# Reading an Antibody Interface on an Xre Family Regulator

## The covered surface

The surface covered by this binder was mostly helical and strongly charged, with lysines, arginines and glutamates standing among smaller hydrophobic and polar residues. It belonged to an Xre family transcriptional regulator from Monoglobus pectinilyticus, a member of a family that typically binds DNA through a helix-turn-helix fold. The binder was an antibody Fv, with a heavy variable domain (VH) and a light one (VL). Every structure and every binding outcome described here was computed; none was measured.

Target sequence: MINKNNQQIIKTVLSEILLSKRKEYKLTQEAMAHKCHITCRSYVNLENAVSIPSTPTFINILIICDIDPGEFIKKLKNAGDYT

Starting binder, VH and VL: VH: QVQLPESGPRLVKPSETLSLTCSVSGESINSGGPGWTWIRQHPGKGLEWIGNISFVGIEYYSPSLKTRLTISIDTSKNQFYLRLNSATAADTAVYYCARAAREYAGDPVVYRVFQVWGQGTTVTVSS VL: DIVMTQSPLSLPVTPGEPASISCRSSQSLLLSEDVSALDWYLQKPGQSPQLLIYLDSYRFSGVPDRFSGSGSGTYFTLKISRVEAEDVGVYYCMQDFSVTLTFGQGTKVEIK

Folding the sequences together gives this model.
């Protein structure tokens, strides 16, 4: 079961990875949103740890941004206490 | 209030490792969100960013220092560290630690800024 | 790396007069919605740097409204509408658009 603390950890881990990817790609937030097929406001909310994406959006982001799901899970485990 | 005192040796001999500690008070370093940063200022010169480590362990290092540089966190001591191997006279500077955290700029814009700085510690590299 | 070039490097001022500092980036810092990854810091004599302006034009908490920022993605201006004696120090622009953060050379503001 994922509690509210684990939801916040998911938001922050995803936000840090997205920020890192956008800086590597040297893109604006608008261009990054276009790349991920979401609105600029939705992308900004993800990068700022304000929201969690839907499952389809999350999967698209992992694919489009070349995010290894195993490494994502590892970072969640290291940042959170999944009990 | 968050405070970031720096500490470490004020004199380092050439070829030795420059090691500094930033002690974080007023907040847990493991709170999620902030990045932890080192910045230096050479005598009579401007500011130079050294590197950053995020809450999730993503590290960024200045390209000119990357091969000699390690930034690390110890959550049990609420501290983060700078290690710069093979010191030279060119590493003589005031070293600052800084907290990079979210700041609001109207809805929905949020951005990371260096809102809290340490007082700085002078390190001299000299034989 | 993104090169940040400040002008002037030295700015003598008379209290009560306006002051203007410019900063030019070697590439666009534009993030979104006319928002640029450009910050301004002030280092007063003998002190650590302190944040003044972030994202080109947003004043940090507690910064007087005589400070304002504006810019165009590659060219940025910090203005002080009426300089006070406490405003002396070195002003730095900084970009946080790329993974490598860089500062301008600094502009020393001093009472003439």

Residues were numbered sequentially along each chain, not by an antibody scheme.

In the starting model, VH covered the target helices with three loops. In CDR-H2, V56 and I58 packed around target E16, F55 sat against target A79, and Y60 hydrogen-bonded to target S20. In CDR-H3, D107 formed a salt bridge with target R41, R112 formed another with target E16, and V110 packed on target N48. VL covered the neighboring edge: L31 shared a backbone-to-backbone hydrogen bond with target Q29, D96 paired with target K23, and F97 packed on target K26 and L27. Each round below tried one or more mutations on the running best, which at first was this starting design.

## CDR-H2 and CDR-H3 around target E16

The first round combined VH V56L, I58M and P108E with VL D96E. Under these four mutations, the interface with the target was predicted to become much weaker, and the running best stood. V56 and I58 had packed around target E16, P108 had lightly touched target R41, V44 and N48, and D96 had held its salt bridge with target K23. The model could not place the variant reliably, so its new contacts could not be read and no single mutation could be blamed.

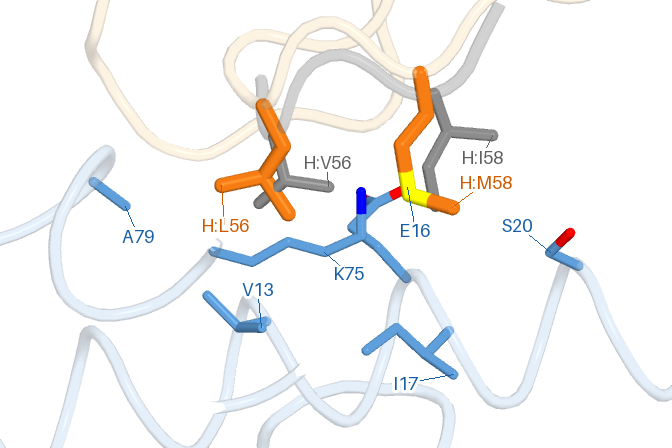
VH V56L and I58M, laid onto the earlier pose, with the old side chains in gray, the new ones in orange and target residues V13, E16, I17, S20, K75 and A79 in blue. Throughout, dashed lines are the polar contacts of just the one model drawn; the discussion ignores those that don't recur across predictions.

The next round joined VH R102I and P108W to VL L30T and F97D. As long as these were included, the binder was predicted to underperform the running best by a wide margin, so none was kept. R102I removed a side chain that had hydrogen-bonded to target S15, and F97D removed an aromatic ring from target K26 and L27. L30 had made only a slight contact with target T28. Again the predicted pose was too uncertain to show what replaced these contacts or which change mattered.

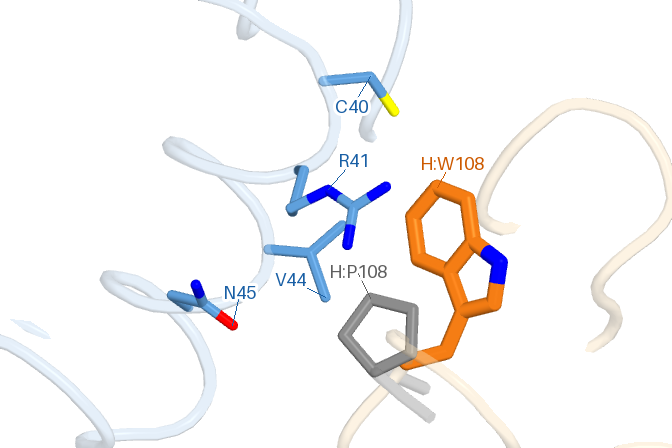
VH P108W beside target residues C40, R41, V44 and N45.

Four VH mutations came next: F55W, I58V, Y60L and R112N. The binder carrying them was a far weaker predicted hit than the running best, which remained unchanged. Y60L took away the hydroxyl group that had served the hydrogen bond to target S20, and R112N took away the positive charge that had paired with target E16. Either loss could plausibly hurt, but without a trustworthy pose the four effects could not be separated.

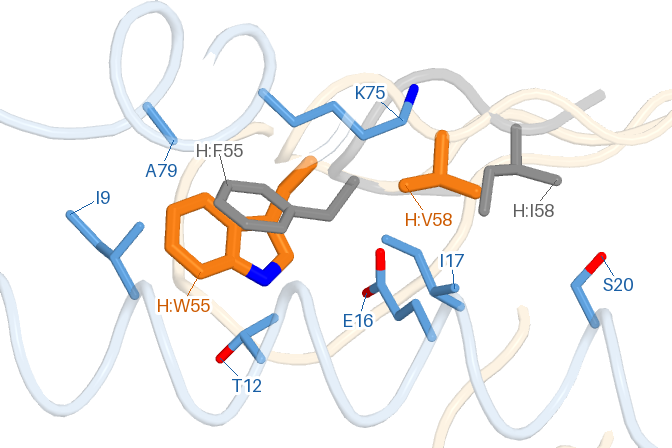
VH I58V and F55W near target residues I9, T12, E16, I17, S20, K75 and A79.

## CDR-H1 over the first helix

The following round made one change in CDR-H1, VH G33F. If G33F was made, binding to the target was predicted to be better, and the mutation was carried forward. G33 had only grazed target E16, whereas F33 packed on target Q8, I9 and T12. The likely reason is that the large aromatic side chain covered a surface that glycine, with no side chain, had left open. Nearby, V56 gained packing on target K75 while I58 lost its packing on E16.

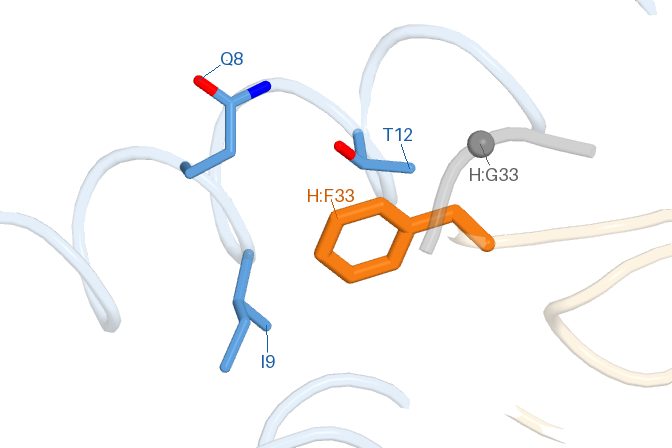
VH G33F beside target residues Q8, I9 and T12.

## CDR-L1 beside target Q29, and CDR-H2 across from it

Attention then moved to CDR-L1 with VL L31F. Under L31F, the interface with the target was predicted to become much stronger, and F31 joined the running best. L31 had packed on target Q29 and shared a backbone-to-backbone hydrogen bond with it. F31 kept both contacts and also packed on target R22, probably because its side chain was larger. On the VH side, the Y60 hydrogen bond moved from target S20 to E24, and R102 lost its hydrogen bond to S15, so the improvement did not depend on keeping every earlier contact.

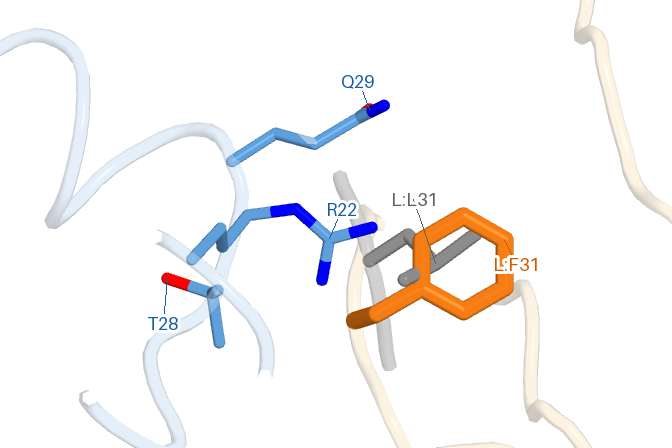
VL L31F with target residues R22, T28 and Q29.

VH F55Y came next, in CDR-H2. As long as F55Y was included, the binder was predicted to track the running best closely, and F55 was retained. By this stage F55 packed on target T12; Y55 packed on target A79 instead, while neighboring S54 lost its packing on E16. Tyrosine kept the aromatic ring and added a hydroxyl group, which may be why the exchange cost so little.

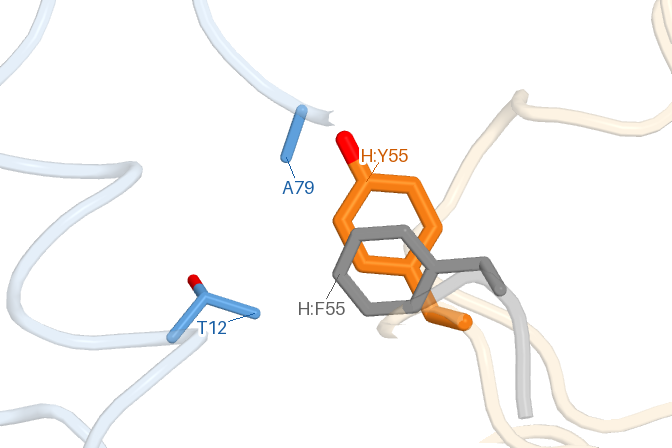
VH F55Y with target residues T12 and A79.

Position 31 of VL was then given an acidic side chain, F31D. The binder with F31D was a far weaker predicted hit than the running best, and F31 stayed. D31 formed a salt bridge with target R22 and kept the backbone bond to Q29, but the packing on both residues was gone. The new charge pair apparently did not repay the lost hydrophobic bulk. The VH D107 salt bridge with target R41 and a hydrogen bond from VL S32 to Q29 also disappeared.

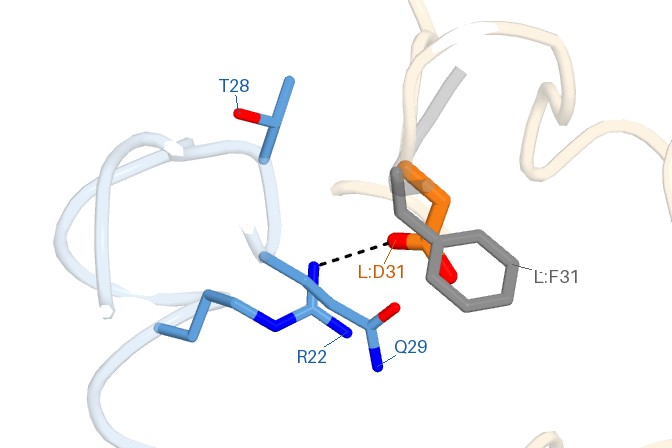
VL F31D with target residues R22, T28 and Q29.

## The CDR-H3 tip and the light-chain edge

VH V109R placed a long, positively charged side chain in CDR-H3. If V109R was made, binding to the target was expected to be comparable, and the running best was left as it was. Both V109 and R109 made only slight contact with target N48. With so little touching the target before or after, a small effect is unsurprising.

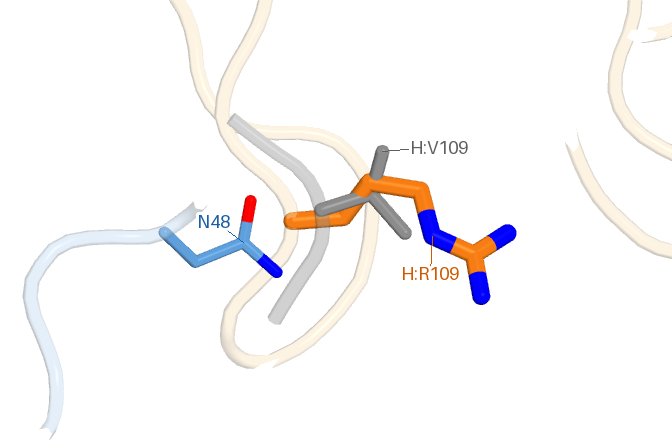
VH V109R near target residue N48.

The next round returned to CDR-L1 with VL F31Q. Under F31Q, the interface with the target was predicted to become weaker, though not as severely as with F31D, and the mutation was dropped. Q31 kept the backbone bond to target Q29 but lost the packing on R22 and Q29. A polar, uncharged side chain seems to have been a poor substitute for the aromatic ring. VH R102 regained its hydrogen bond to target S15, but the D107 salt bridge with R41 was lost.

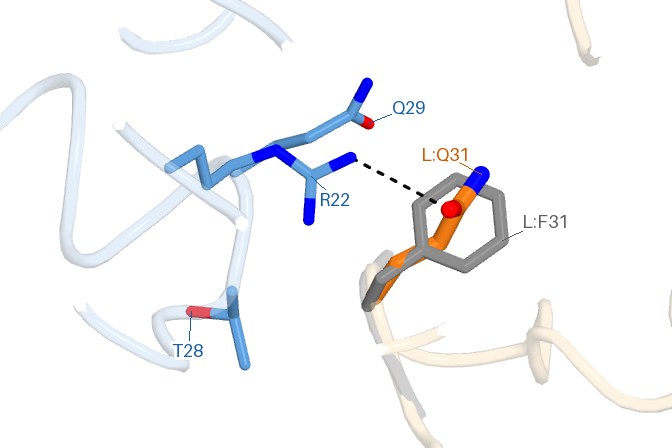
VL F31Q with target residues R22, T28 and Q29.

VL Q27G removed a side chain at the rim of CDR-L1. As long as Q27G was included, the binder was predicted to keep pace with the running best, which nonetheless retained Q27. Q27 had only brushed target K26, and G27 made no lasting contact, so there was little to lose.

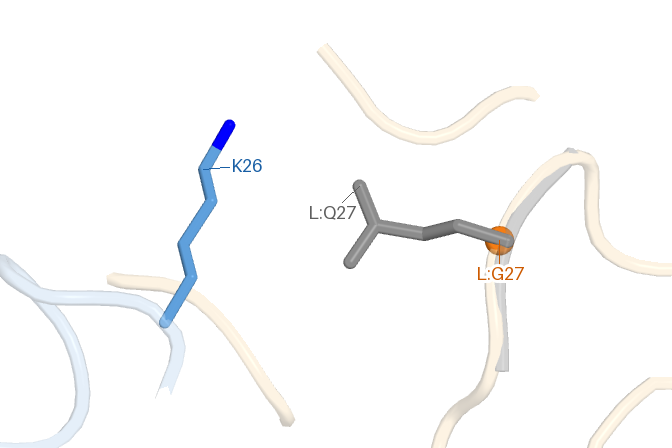
VL Q27G near target residue K26.

A combined round followed, with VH F33Q and VL Q27D, D96Y and F97E. The binder with all four was a far weaker predicted hit than the running best, and none was adopted. F33 had packed on target T12, D96 had paired with target K23, and F97 had packed on target K26. D96Y removed the negative charge facing K23, a plausible source of harm, but the variant had no dependable pose and the mutations were never separated.

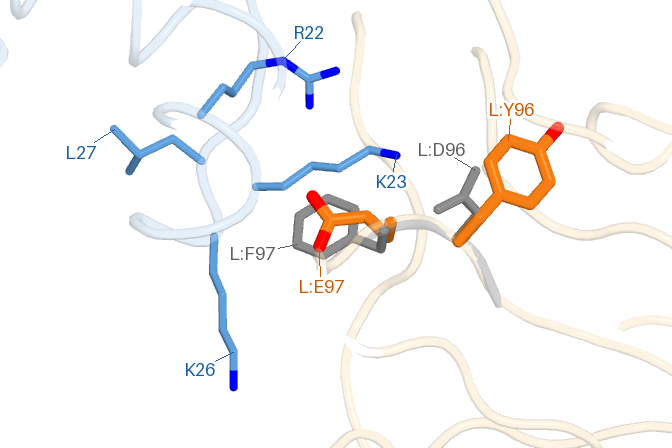
VL F97E and D96Y, laid onto the earlier pose, with target residues R22, K23, K26 and L27.

VL F97Q then tested position 97 alone. If F97Q was made, binding to the target was likely, by prediction, to be comparable, and F97 was kept. Q97 gave up the packing on target K26 for a light touch on K23. Elsewhere, VH Y60 and R102 regained hydrogen bonds to target S20 and S15, while VH I58 lost its packing on K75. These shifts may have offset one another.

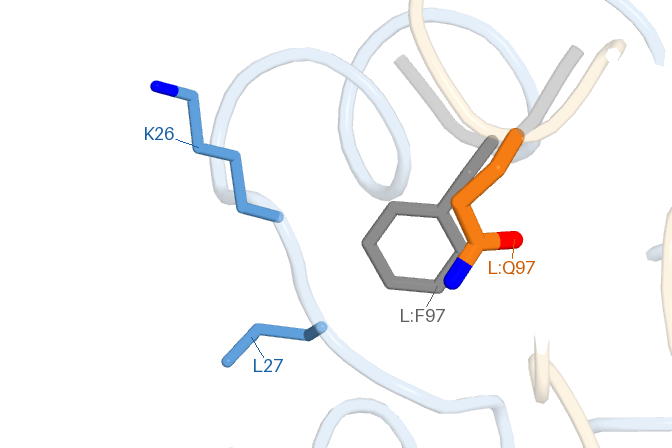
VL F97Q with target residues K26 and L27.

VL F31P brought the compact ring of proline to CDR-L1. Under F31P, the interface with the target was predicted to become much weaker, and F31 remained. P31 preserved the backbone bond to target Q29 but lost the packing on R22 and Q29, and S32 lost its hydrogen bond to Q29. The backbone bond alone was evidently not enough, although these contacts do not explain why proline fared worse than glutamine.

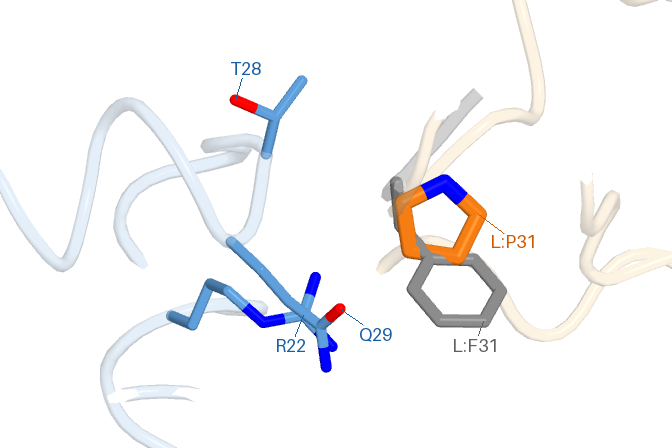
VL F31P with target residues R22, T28 and Q29.

## Both chains across the surface

The next round combined VH G57L, Y60H and V109L with VL F31V. As long as these four were included, the binder was predicted to outbind the running best, and all four were carried forward. L57 packed on target N78, where G57 had made no steady contact. H60 hydrogen-bonded to target S20, replacing Y60's contacts with S20 and E24. L109 still made only slight contacts. V31 kept its backbone bond and packing on Q29 but lost R22. The added hydrophobic contact at L57 may have helped, but the gain belonged to the set and could not be assigned to one member.

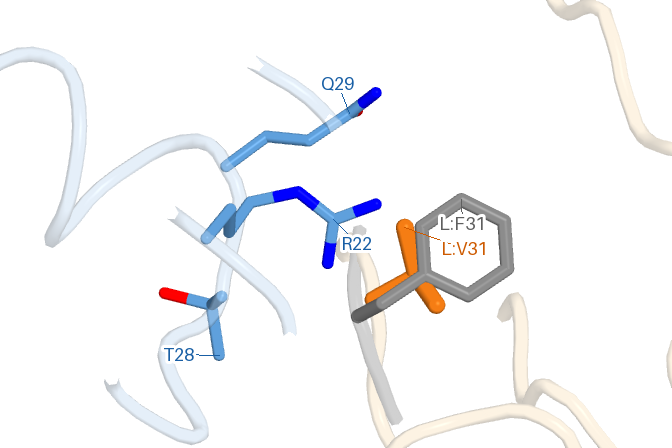
VL F31V with target residues R22, T28 and Q29.

Another set followed: VH F55T, D107Y and V110N with VL Q27E. The binder with these mutations was a comparable predicted hit to the running best, which was left unchanged. T55 gave up the packing of F55 on target T12 and E16, and Y107 exchanged the salt bridge with R41 for packing on V44. Meanwhile, N110 hydrogen-bonded to target S15 and E16 and to the backbone of E47, and E27 formed a salt bridge with K26. Gains and losses may have balanced, but their separate sizes remained unknown.

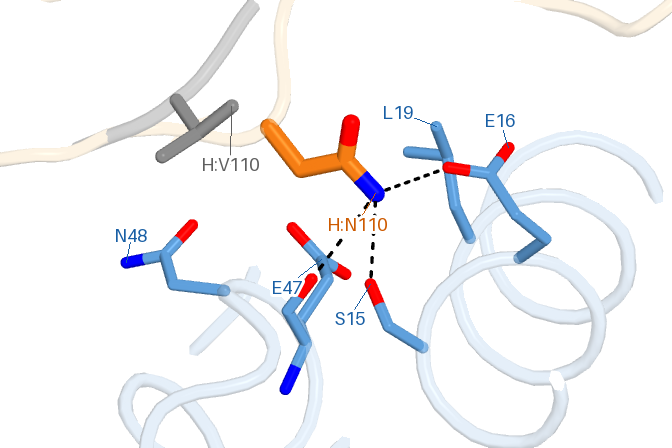
VH V110N with target residues S15, E16, L19, E47 and N48.

VH G32S changed the residue beside F33 in CDR-H1. If G32S was made, binding to the target was predicted to be comparable, and G32 was kept. Neither residue made a steady contact with the target, which fits the small effect.

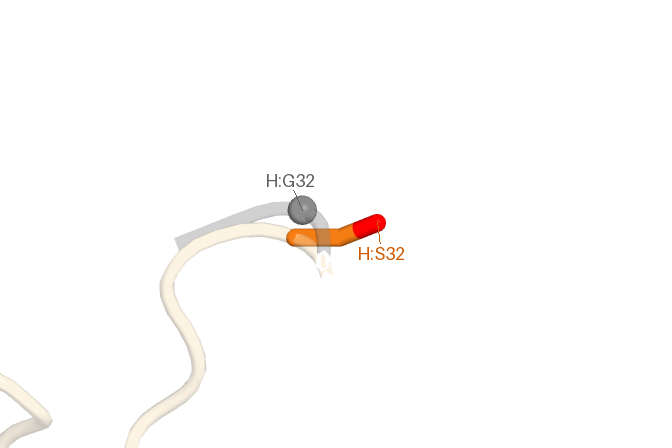
VH G32S, with no target residue close enough to be drawn.

VH V56D placed a negative charge in CDR-H2. Under V56D, the interface with the target was predicted to become weaker, and V56 was retained. V56 had packed on target V13 and E16, while D56 made no steady contact. An acidic side chain was probably a poor match for a site beside acidic E16. New packing by F33 on target V13 and A79, and by L57 on K74, did not make up the difference.

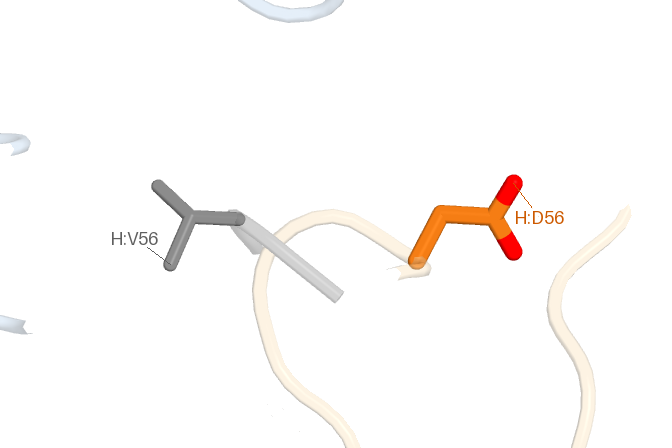
VH V56D, with the old binder laid onto the new pose and no target residue close enough to be drawn.

The best design overall was therefore the one carrying VH G33F, G57L, Y60H and V109L with VL L31V, and it was predicted to bind far better than the starting design.

Best design, VH and VL: VH: QVQLPESGPRLVKPSETLSLTCSVSGESINSGFPGWTWIRQHPGKGLEWIGNISFVLIEHYSPSLKTRLTISIDTSKNQFYLRLNSATAADTAVYYCARAAREYAGDPLVYRVFQVWGQGTTVTVSS VL: DIVMTQSPLSLPVTPGEPASISCRSSQSLLVSEDVSALDWYLQKPGQSPQLLIYLDSYRFSGVPDRFSGSGSGTYFTLKISRVEAEDVGVYYCMQDFSVTLTFGQGTKVEIK

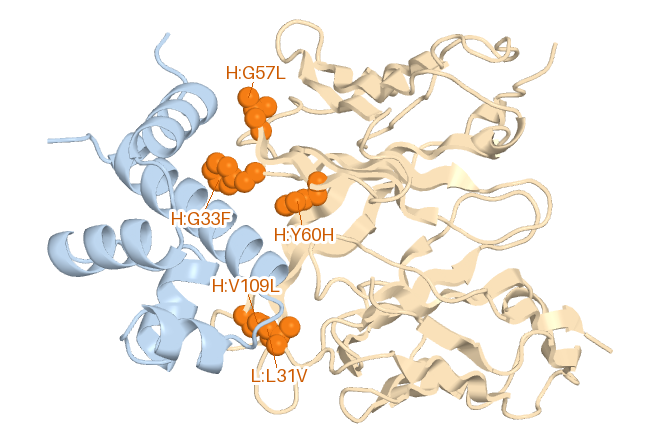
The whole complex of the best design, with the target in pale blue, the binder in pale orange and the side chains that differ from the start shown as orange spheres.

## What this target wants from a binder

The predictions favor hydrophobic cover over the first helix. At VH 33, a large aromatic side chain clearly beat glycine by packing near target T12. At VH 56, a compact hydrophobic residue suits the space beside target V13 and E16, and an acidic one is best avoided. VH 55 is more tolerant: tyrosine matched phenylalanine, and threonine was accepted within a set.

VL 31 was the most sensitive position tested alone. Phenylalanine was much better than leucine, while aspartate, glutamine and proline all lost ground even with the backbone bond to target Q29 intact. Valine also worked, but only alongside three other mutations, so its own merit is unsettled. The safest reading is to keep a hydrophobic side chain here and avoid acidic or polar ones, as well as proline.

The charged contacts deserve more cautious advice. VL D96 facing target K23 and VH R112 facing target E16 are sensible to keep, since every set that altered either was predicted to fail badly, though neither was tested alone. The VH D107 pairing with target R41 looks less essential, because tyrosine was tolerated within a set. Leucine at VH 57 and histidine at VH 60, the latter hydrogen-bonded to target S20, are reasonable choices supported only as part of a successful group.

The edges offer more freedom. VL 27, VH 32 and VH 109 each accepted a single mutation with little predicted change, and VL 97 accepted glutamine, although the sets that placed an acid there did poorly. The predictions therefore favor spending effort on the hydrophobic contacts of VH 33, VH 56 and VL 31 before adjusting residues that scarcely meet the target.